# A minibinder against the Abi family protein of Massilia timonae

An arginine stands out on one helix of the target, a long, charged side chain in a site made mostly of leucines, isoleucines and aromatic rings. The target was an Abi family protein from Massilia timonae, and the binder was a helical miniprotein of 88 residues. Every structure and outcome here was computed rather than measured, so effects on binding are at best plausible estimates.

Target sequence: MSAPVLESWLHSLNNLRNACAHHGRIWNRSLPFDPQSHPRYSAHFAHPSRFYSRAAVIRIMTTAIDGNPFFSDGLRYLFHSYPMINPAQMGFGQGWDRDQLWV

Starting binder sequence: MSRNERLFRVLEGYIESQPPERRERLRRILEEVRRRPGSPSEEARRFMELAVEEAVRRRDPPAILVNLVGYVLVLLLAGLVEREEEES

Co-folded model of the target and the binder:
């Protein structure tokens, strides 16, 4: 992973944490500090201002450190338990959790 | 083994980034985790899992999401702290 891409990703994730802490309901909002795309994962950056691109960055980085499924399981729980939250509006594609990135 | 001060700074930073109401809940959770010391990664995992579970019990979707994102960031930082200690 190139250093500029990694720096972009860490900056975007830190801003995501701040946004979540202060705004509460961020699922339908455009988010600042778009993560830089990476050629290997470009399909996951199709909507770079939405939550999903940051979720993909989180998954890529956590897979490199350890493969704990807690994040993906938590997202599934959230979408299942709160149907008013629309994953598509957050940038999630249909069957996102069956993509190779998430298995 | 002695408590890792760098981990404490990570967890305190997370708590301080939250609105005041969430801080109180998170501090209670941190106190619970500190009663059973472990490695930086183990304590960070327990803290964030309890934070997510508490938000689930309160049926608070924004807090669930905040703590899910925080879970990953905190575990990444705690893992770096643990590796630096082992390499020192």
């Amino acid at each position: 992973m190139s250093a500029p891409v990694l720096e972009s990703w860490l900056h975007s994730l830190n801003n995501l944490r701040n946004a979540c802490a202060h705004h509460g309901r961020i699922w339908n909002r455009s988010l600042p500090f778009d993560p830089q795309s990476h050629p290997r994962y470009s399909a996951h950056f199709a909507h770079p201002s939405r939550f999903y691109s940051r979720a993909a960055v989180i998954r890529i980085m956590t897979t490199a450190i350890d493969g704990n499924p807690f994040f993906s399981d938590g997202l599934r729980y959230l979408f299942h338990s709160y149907p008013m939250i629309n994953p598509a509006q957050m940038g999630f594609g249909q069957g996102w959790d069956r993509d190779q990135l998430w298995v | 083994m002695s408590r890792n001060e760098r981990l404490f700074r990570v967890l305190e930073g997370y708590i301080e980034s939250q609105p005041p109401e969430r801080r109180e809940r998170l501090r209670r959770i941190l106190e619970e985790v500190r009663r059973r010391p472990g490695s930086p990664s183990e304590e960070a995992r327990r803290f964030m899992e309890l934070a997510v579970e508490e938000a689930v019990r309160r049926r608070d979707p924004p807090a669930i999401l905040v703590n899910l994102v925080g879970y990953v960031l905190v575990l990444l930082l705690a893992g770096l702290v643990e590796r630096e200690e082992e390499e020192s």

In the starting model, binder helix 4 laid Leu65, Leu68, Val69, Val72, Leu73 and Leu76 along the target's nonpolar surface. Helix 3 rested against target Phe70 and formed a salt bridge from its Arg45 to target Asp66. On helix 1, binder Tyr14 and Ser17 met the target's arginine, Arg17.

## Helix 4 along the nonpolar surface

The first variant changed serine 41 to valine and valine 66 to aspartate, and its predicted affinity was higher than that of the starting design. Binder Val66 had touched target Cys20 and Ala21. The aspartate kept those contacts and added a salt bridge to target Arg17, while position 41 made no lasting contact before or after. The new charge pair seemed the likelier cause, though it was not tested alone. Both substitutions were kept.

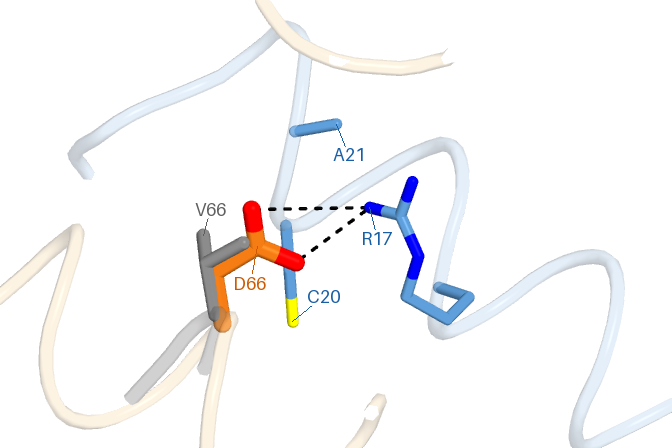
Binder valine 66 to aspartate beside target Arg17, Cys20 and Ala21, with the old side chain in gray, the new one in orange and target residues in blue. In every panel, a dashed line is a polar contact in that particular model; the text follows the consensus of the predictions, so the two can differ.

Proline 19 to isoleucine, together with leucine 76 to tyrosine, was predicted to stabilize the complex. Binder Leu76 had rested on target Met61 and Ile65, whereas the tyrosine reached Leu6 and Leu10 as well as Met61. Binder Leu75 took up contact with target Ile65, and loop position 19 lost touch with target Ala21. The larger ring may have covered this nonpolar patch more fully, but its share of the gain was uncertain. Both substitutions were carried forward.

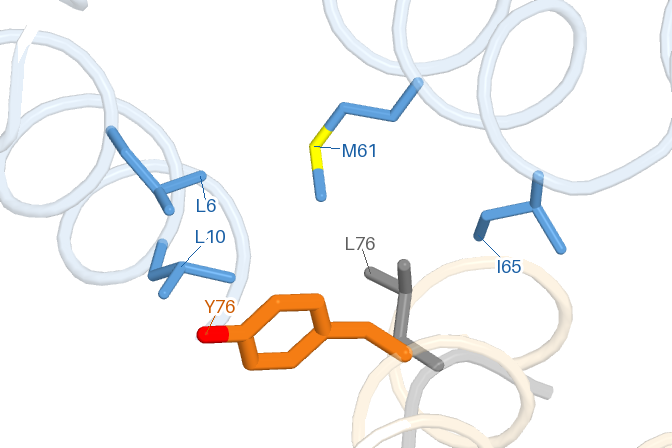
Binder leucine 76 to tyrosine, with target Leu6, Leu10, Met61 and Ile65.

Changing leucine 68 to alanine and leucine 73 to alanine gave a far lower predicted affinity than the best design so far. Binder Leu68 had sat against target Phe70, Phe71 and Gly74, and binder Leu73 against target Leu13, Asn14 and Arg17. The variant could not be placed reliably on the target, so its contacts were unknown. Trimming both side chains to methyl groups probably removed too much packing from helix 4. The leucines stayed.

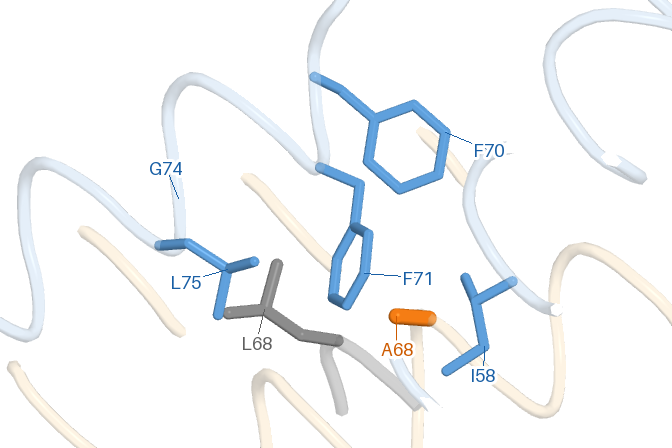
Binder leucine 68 to alanine, with target Ile58, Phe70, Phe71, Gly74 and Leu75.

## Helix 3 and the surroundings of target Phe70

Valine 52 to leucine, made alone, was expected to hurt binding severely. Either side chain touched target Phe70. Elsewhere, binder Tyr76 lost target Met61 and binder Pro61 gained target Trp27. The longer side chain may have shifted the binder in a tight space, although such modest contact changes did not fully explain so large a drop. Valine was retained.

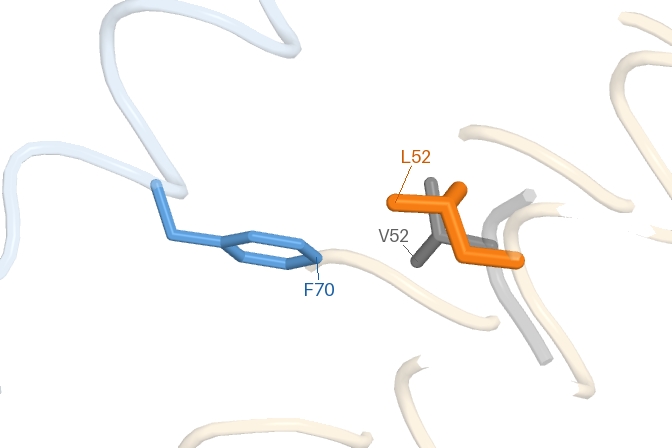
Binder valine 52 to leucine next to target Phe70.

With glutamate 43 to leucine, predicted affinity was higher. Neither residue at this helix 3 position made a persistent contact with the target, and the only new contact was between binder Pro61 and target Trp27. That contact had also appeared in the previous variant, so it offered little explanation. An effect on the binder's own fold was possible. Leu43 became part of the best design so far.

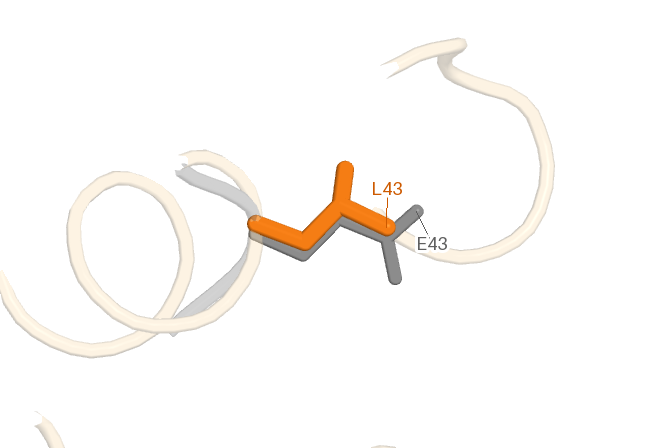
Binder glutamate 43 to leucine, with no target residue near enough to show.

The next variant paired methionine 48 to phenylalanine with valine 72 to alanine and left predicted affinity about the same. Binder Phe48 reached target Phe70, which the methionine had not, while Ala72 kept target Ile58 but gave up Met61 and Thr62. Binder Val41 also gained target Ile65 and Asp66, and binder Arg45 gained target Asn68. Gains on helix 3 may have offset losses on helix 4. The variant was set aside.

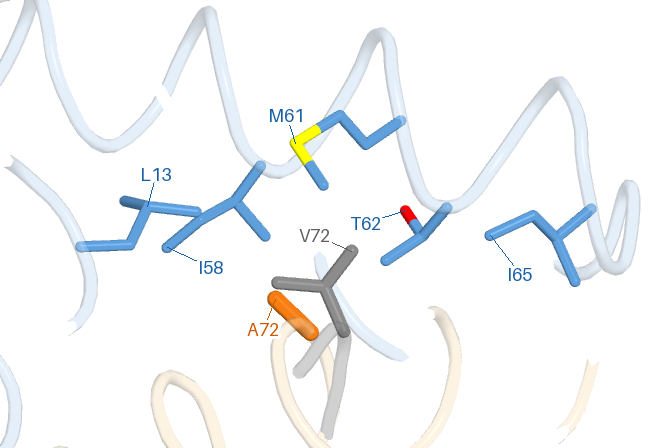
Binder valine 72 to alanine among target Leu13, Ile58, Met61, Thr62 and Ile65.

Glutamate 49 to serine, leucine 68 to valine, leucine 73 to aspartate and leucine 75 to isoleucine were jointly predicted to destabilize the complex greatly. Binder Glu49 and Leu68 had both touched target Phe70, and binder Leu75 had touched target Ile65. No dependable bound arrangement emerged for the variant. Shortening position 68 and putting a charge at position 73, beside target Leu13, were plausible causes, but neither was isolated. None of the substitutions was kept.

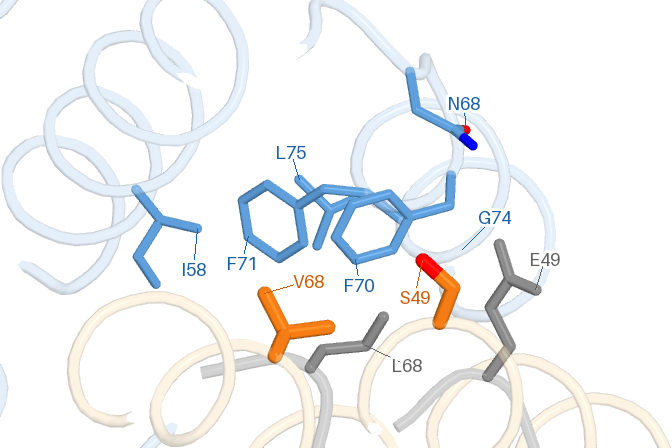
Binder leucine 68 to valine and glutamate 49 to serine, with target residues including Asn68, Phe70, Phe71 and Gly74.

## The rim of the site and the supporting helices

Leucine 26 to methionine with asparagine 67 to histidine made no appreciable difference to predicted affinity. These positions, on helices 2 and 4, had no stable contact with the target in either form. Binder Arg59 lost target Tyr82 and binder Pro61 lost target Trp27, which suggested that those contacts mattered little. The best design so far stood unchanged.

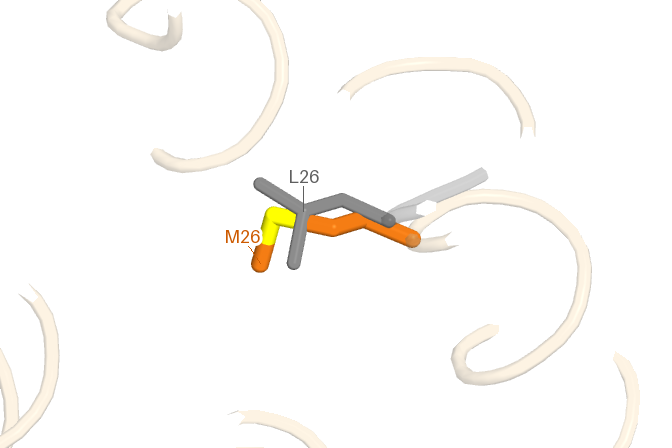
Binder leucine 26 to methionine, too far from the target for any of its residues to appear.

When tyrosine 14 to phenylalanine was combined with tyrosine 76 to phenylalanine, predicted affinity was lower. Binder Phe14 still lay against target Arg17, and Phe76 still met target Leu6, Leu10 and Met61, so the contacts did not account for the decline. Since only hydroxyl groups were removed, at least one presumably contributed, perhaps by suiting a partly exposed position. Both tyrosines stayed.

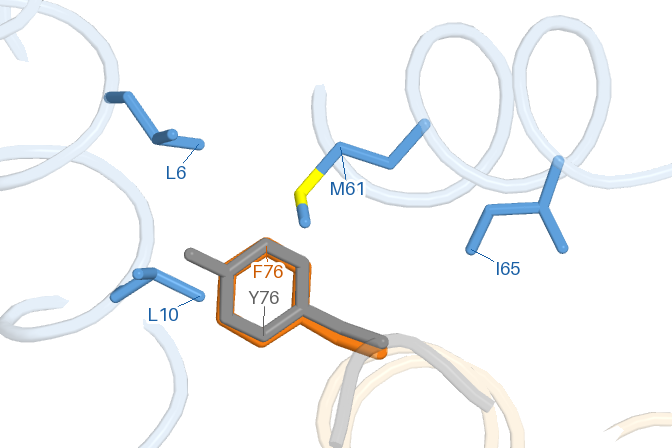
Binder tyrosine 76 to phenylalanine, with target Leu6, Leu10, Met61 and Ile65.

A variant carrying arginine 3 to alanine, glutamine 18 to leucine, methionine 48 to phenylalanine and valine 72 to alanine was expected to help binding. As before, binder Phe48 met target Phe70, Ala72 kept only target Ile58, and binder Val41 and Arg45 extended their contacts. Binder Val69 lost target Ile58. Position 3 had no regular target contact, and position 18 only grazed target Arg17 with either residue. Because the substitutions at 48 and 72 had been neutral as a pair, those at 3 or 18 probably tipped the balance, though the contacts did not show how. All four were carried forward.

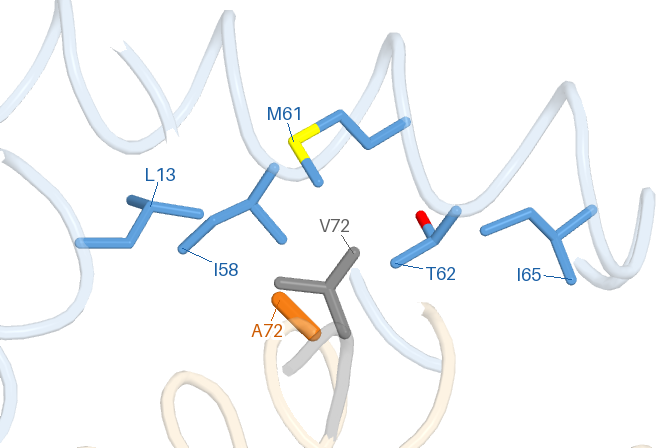
Binder valine 72 to alanine, shown with target Leu13, Ile58, Met61, Thr62 and Ile65.

## From target Trp27 across to Arg17 and Asp66

Leucine 65 to isoleucine plus alanine 72 to serine was predicted to destabilize the complex sharply. Binder Leu65 had nestled among target Cys20, Ile26, Trp27, Phe51 and Leu78. Isoleucine lost Cys20 and Phe51, which binder Val69 picked up. Binder Ser72 still touched target Ile58, but brought a hydroxyl into nonpolar surroundings, where shedding water is costly. That polarity or the altered shape at position 65 could have been responsible, and both substitutions were dropped.

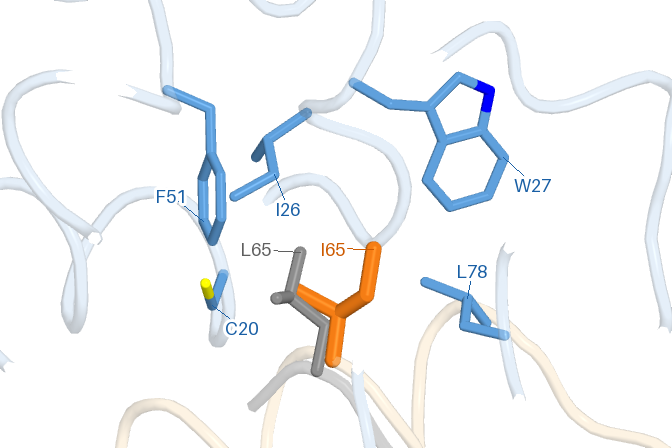
Binder leucine 65 to isoleucine among target Cys20, Ile26, Trp27, Phe51 and Leu78.

Serine 17 to tyrosine and isoleucine 64 to valine together lowered predicted affinity. Binder Ser17 had formed a hydrogen bond with target Arg17. The tyrosine instead lay across target Arg17, Asn18 and Ala21 and bonded to Asn18. Binder Val64 kept target Leu78 and added Tyr77. The broader contact may not have repaid the lost bond to the arginine, or the smaller valine may have packed less snugly. Neither was adopted.

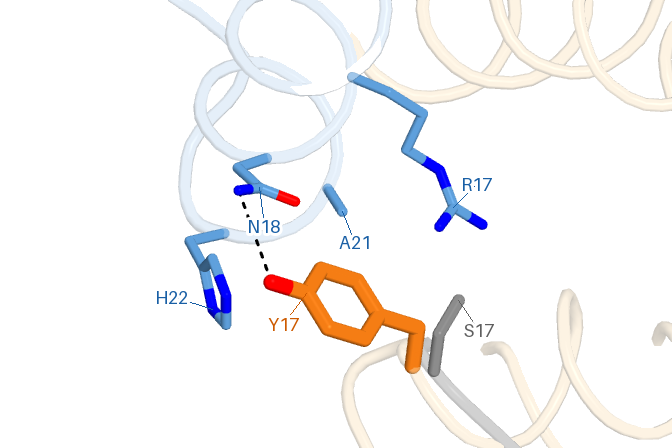
Binder serine 17 to tyrosine, with target Arg17, Asn18, Ala21 and His22.

Valine 52 to isoleucine with leucine 75 to lysine was expected to hurt binding badly. Binder Ile52 still touched target Phe70. Binder Leu75 had by now been resting on target Thr62, Ile65 and Asp66, and the lysine formed a salt bridge with that aspartate and hydrogen bonds to the target backbone. Meanwhile binder Arg45 lost its own bridge to target Asp66, so one charge pair seemed merely to replace another. Enlarging position 52 had already been costly alone and may have been so again. The variant was discarded.

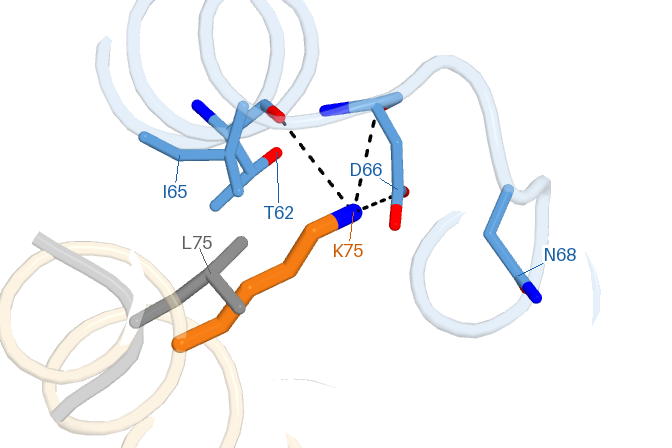
Binder leucine 75 to lysine, with target Thr62, Ile65, Asp66 and Asn68.

The single substitution tyrosine 14 to lysine made predicted affinity much lower. The binder's ring had lain against target Arg17, whereas the lysine only brushed target Ala21. Binder Ser17 lost its hydrogen bond to the arginine, and binder Val41 and Arg45 no longer pressed against target Asp66. An aromatic face suits an arginine, while another positive charge would likely repel it. Tyr14 was retained.

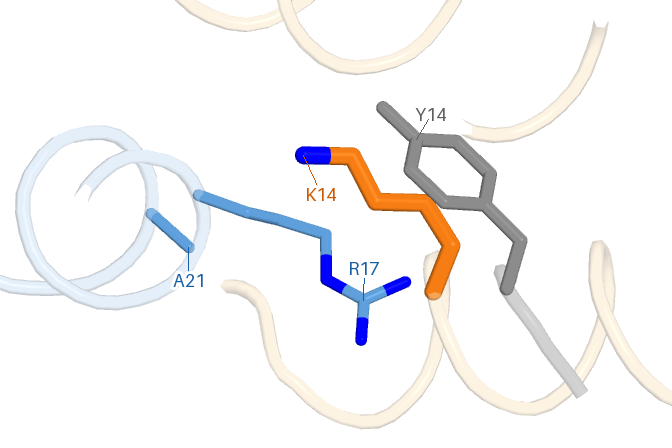
Binder tyrosine 14 to lysine near target Arg17 and Ala21.

Tyrosine 71 to phenylalanine, made with leucine 73 to phenylalanine, was predicted to destabilize the complex. Binder Phe71 kept target Phe70 and Phe71, but lost target Thr62 and the hydrogen bond that the tyrosine had made to target Asp66. Binder Phe73 held on to target Arg17 but not Leu13 or Asn14, and binder Tyr14 and Val69 both came away from that arginine. The missing hydroxyl, crowding by the new ring or both could explain the result. Neither substitution was kept.

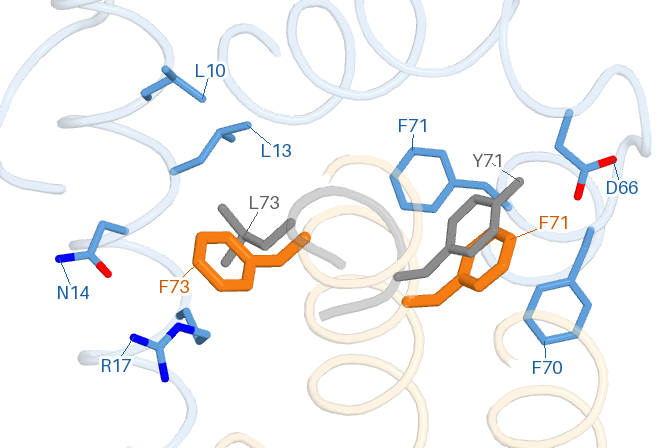
Binder tyrosine 71 to phenylalanine and leucine 73 to phenylalanine, with target residues including Leu13, Asn14, Arg17, Asp66 and Phe70.

After leucine 65 to threonine and aspartate 66 to glutamate, predicted affinity was essentially unchanged. Binder Thr65 kept target Cys20, Trp27 and Phe51 while losing Ile26 and Leu78. Binder Glu66 preserved the salt bridge to target Arg17 and added contact with target Ala21. Threonine branches near the backbone as isoleucine does, so branching alone was unlikely to explain the earlier result with Ile65. The best design so far kept its Leu65 and Asp66.

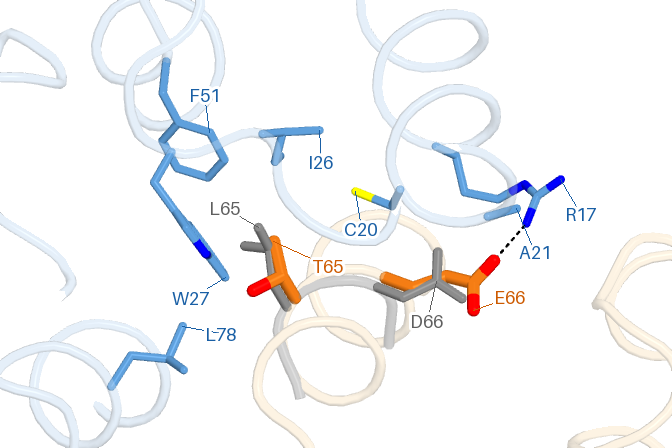
Binder leucine 65 to threonine and aspartate 66 to glutamate, with target residues including Arg17, Cys20, Ala21, Trp27 and Phe51.

## The interface as a whole

The best design overall came from the tenth variant, and its predicted affinity was far higher than at the start, with a confidently modelled interface. Its new residues were Ala3, Leu18, Ile19, Val41, Leu43, Phe48, Asp66, Ala72 and Tyr76.

Final binder sequence: MSANERLFRVLEGYIESLIPERRERLRRILEEVRRRPGSPVELARRFFELAVEEAVRRRDPPAILDNLVGYALVLYLAGLVEREEEES

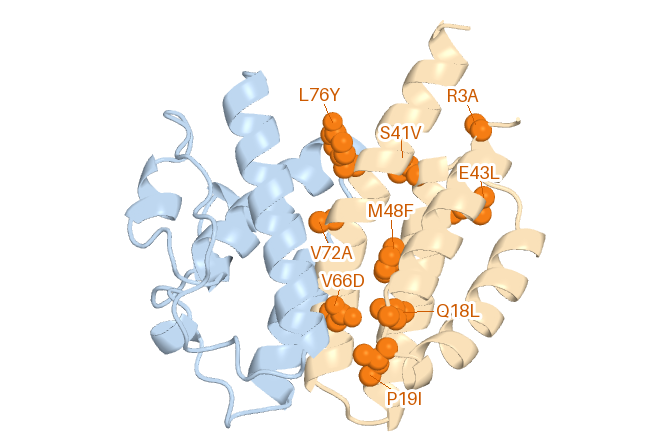
The final complex, with the target in pale blue, the binder in pale orange and side chains that differ from the start as orange spheres.

The predictions favored a nonpolar face on binder helix 4, with leucines at 68 and 73 and a tyrosine at 76 reaching target Leu6 and Leu10. Binder position 72 accepted valine or alanine, and position 65 took leucine or, alongside Glu66, threonine. Against target Phe70, binder position 52 did best as a compact valine, while position 48 had room for a ring.

Around target Arg17, the favored binder residues were a tyrosine at 14, a hydrogen-bonding serine at 17 and an acidic side chain at 66. Target Asp66 was well served by binder Arg45 and Tyr71, with leucine beside them at 75. Positions outside the interface also counted, as binder Leu43 showed.

The clearest things to avoid in the binder were leucine at 52 and lysine at 14, each predicted to be very costly alone. Combined variants argued less directly against shrinking 68 and 73, putting polar groups at 72, 73 or 75, placing large rings at 17 or 73, and stripping the hydroxyls from the interface tyrosines.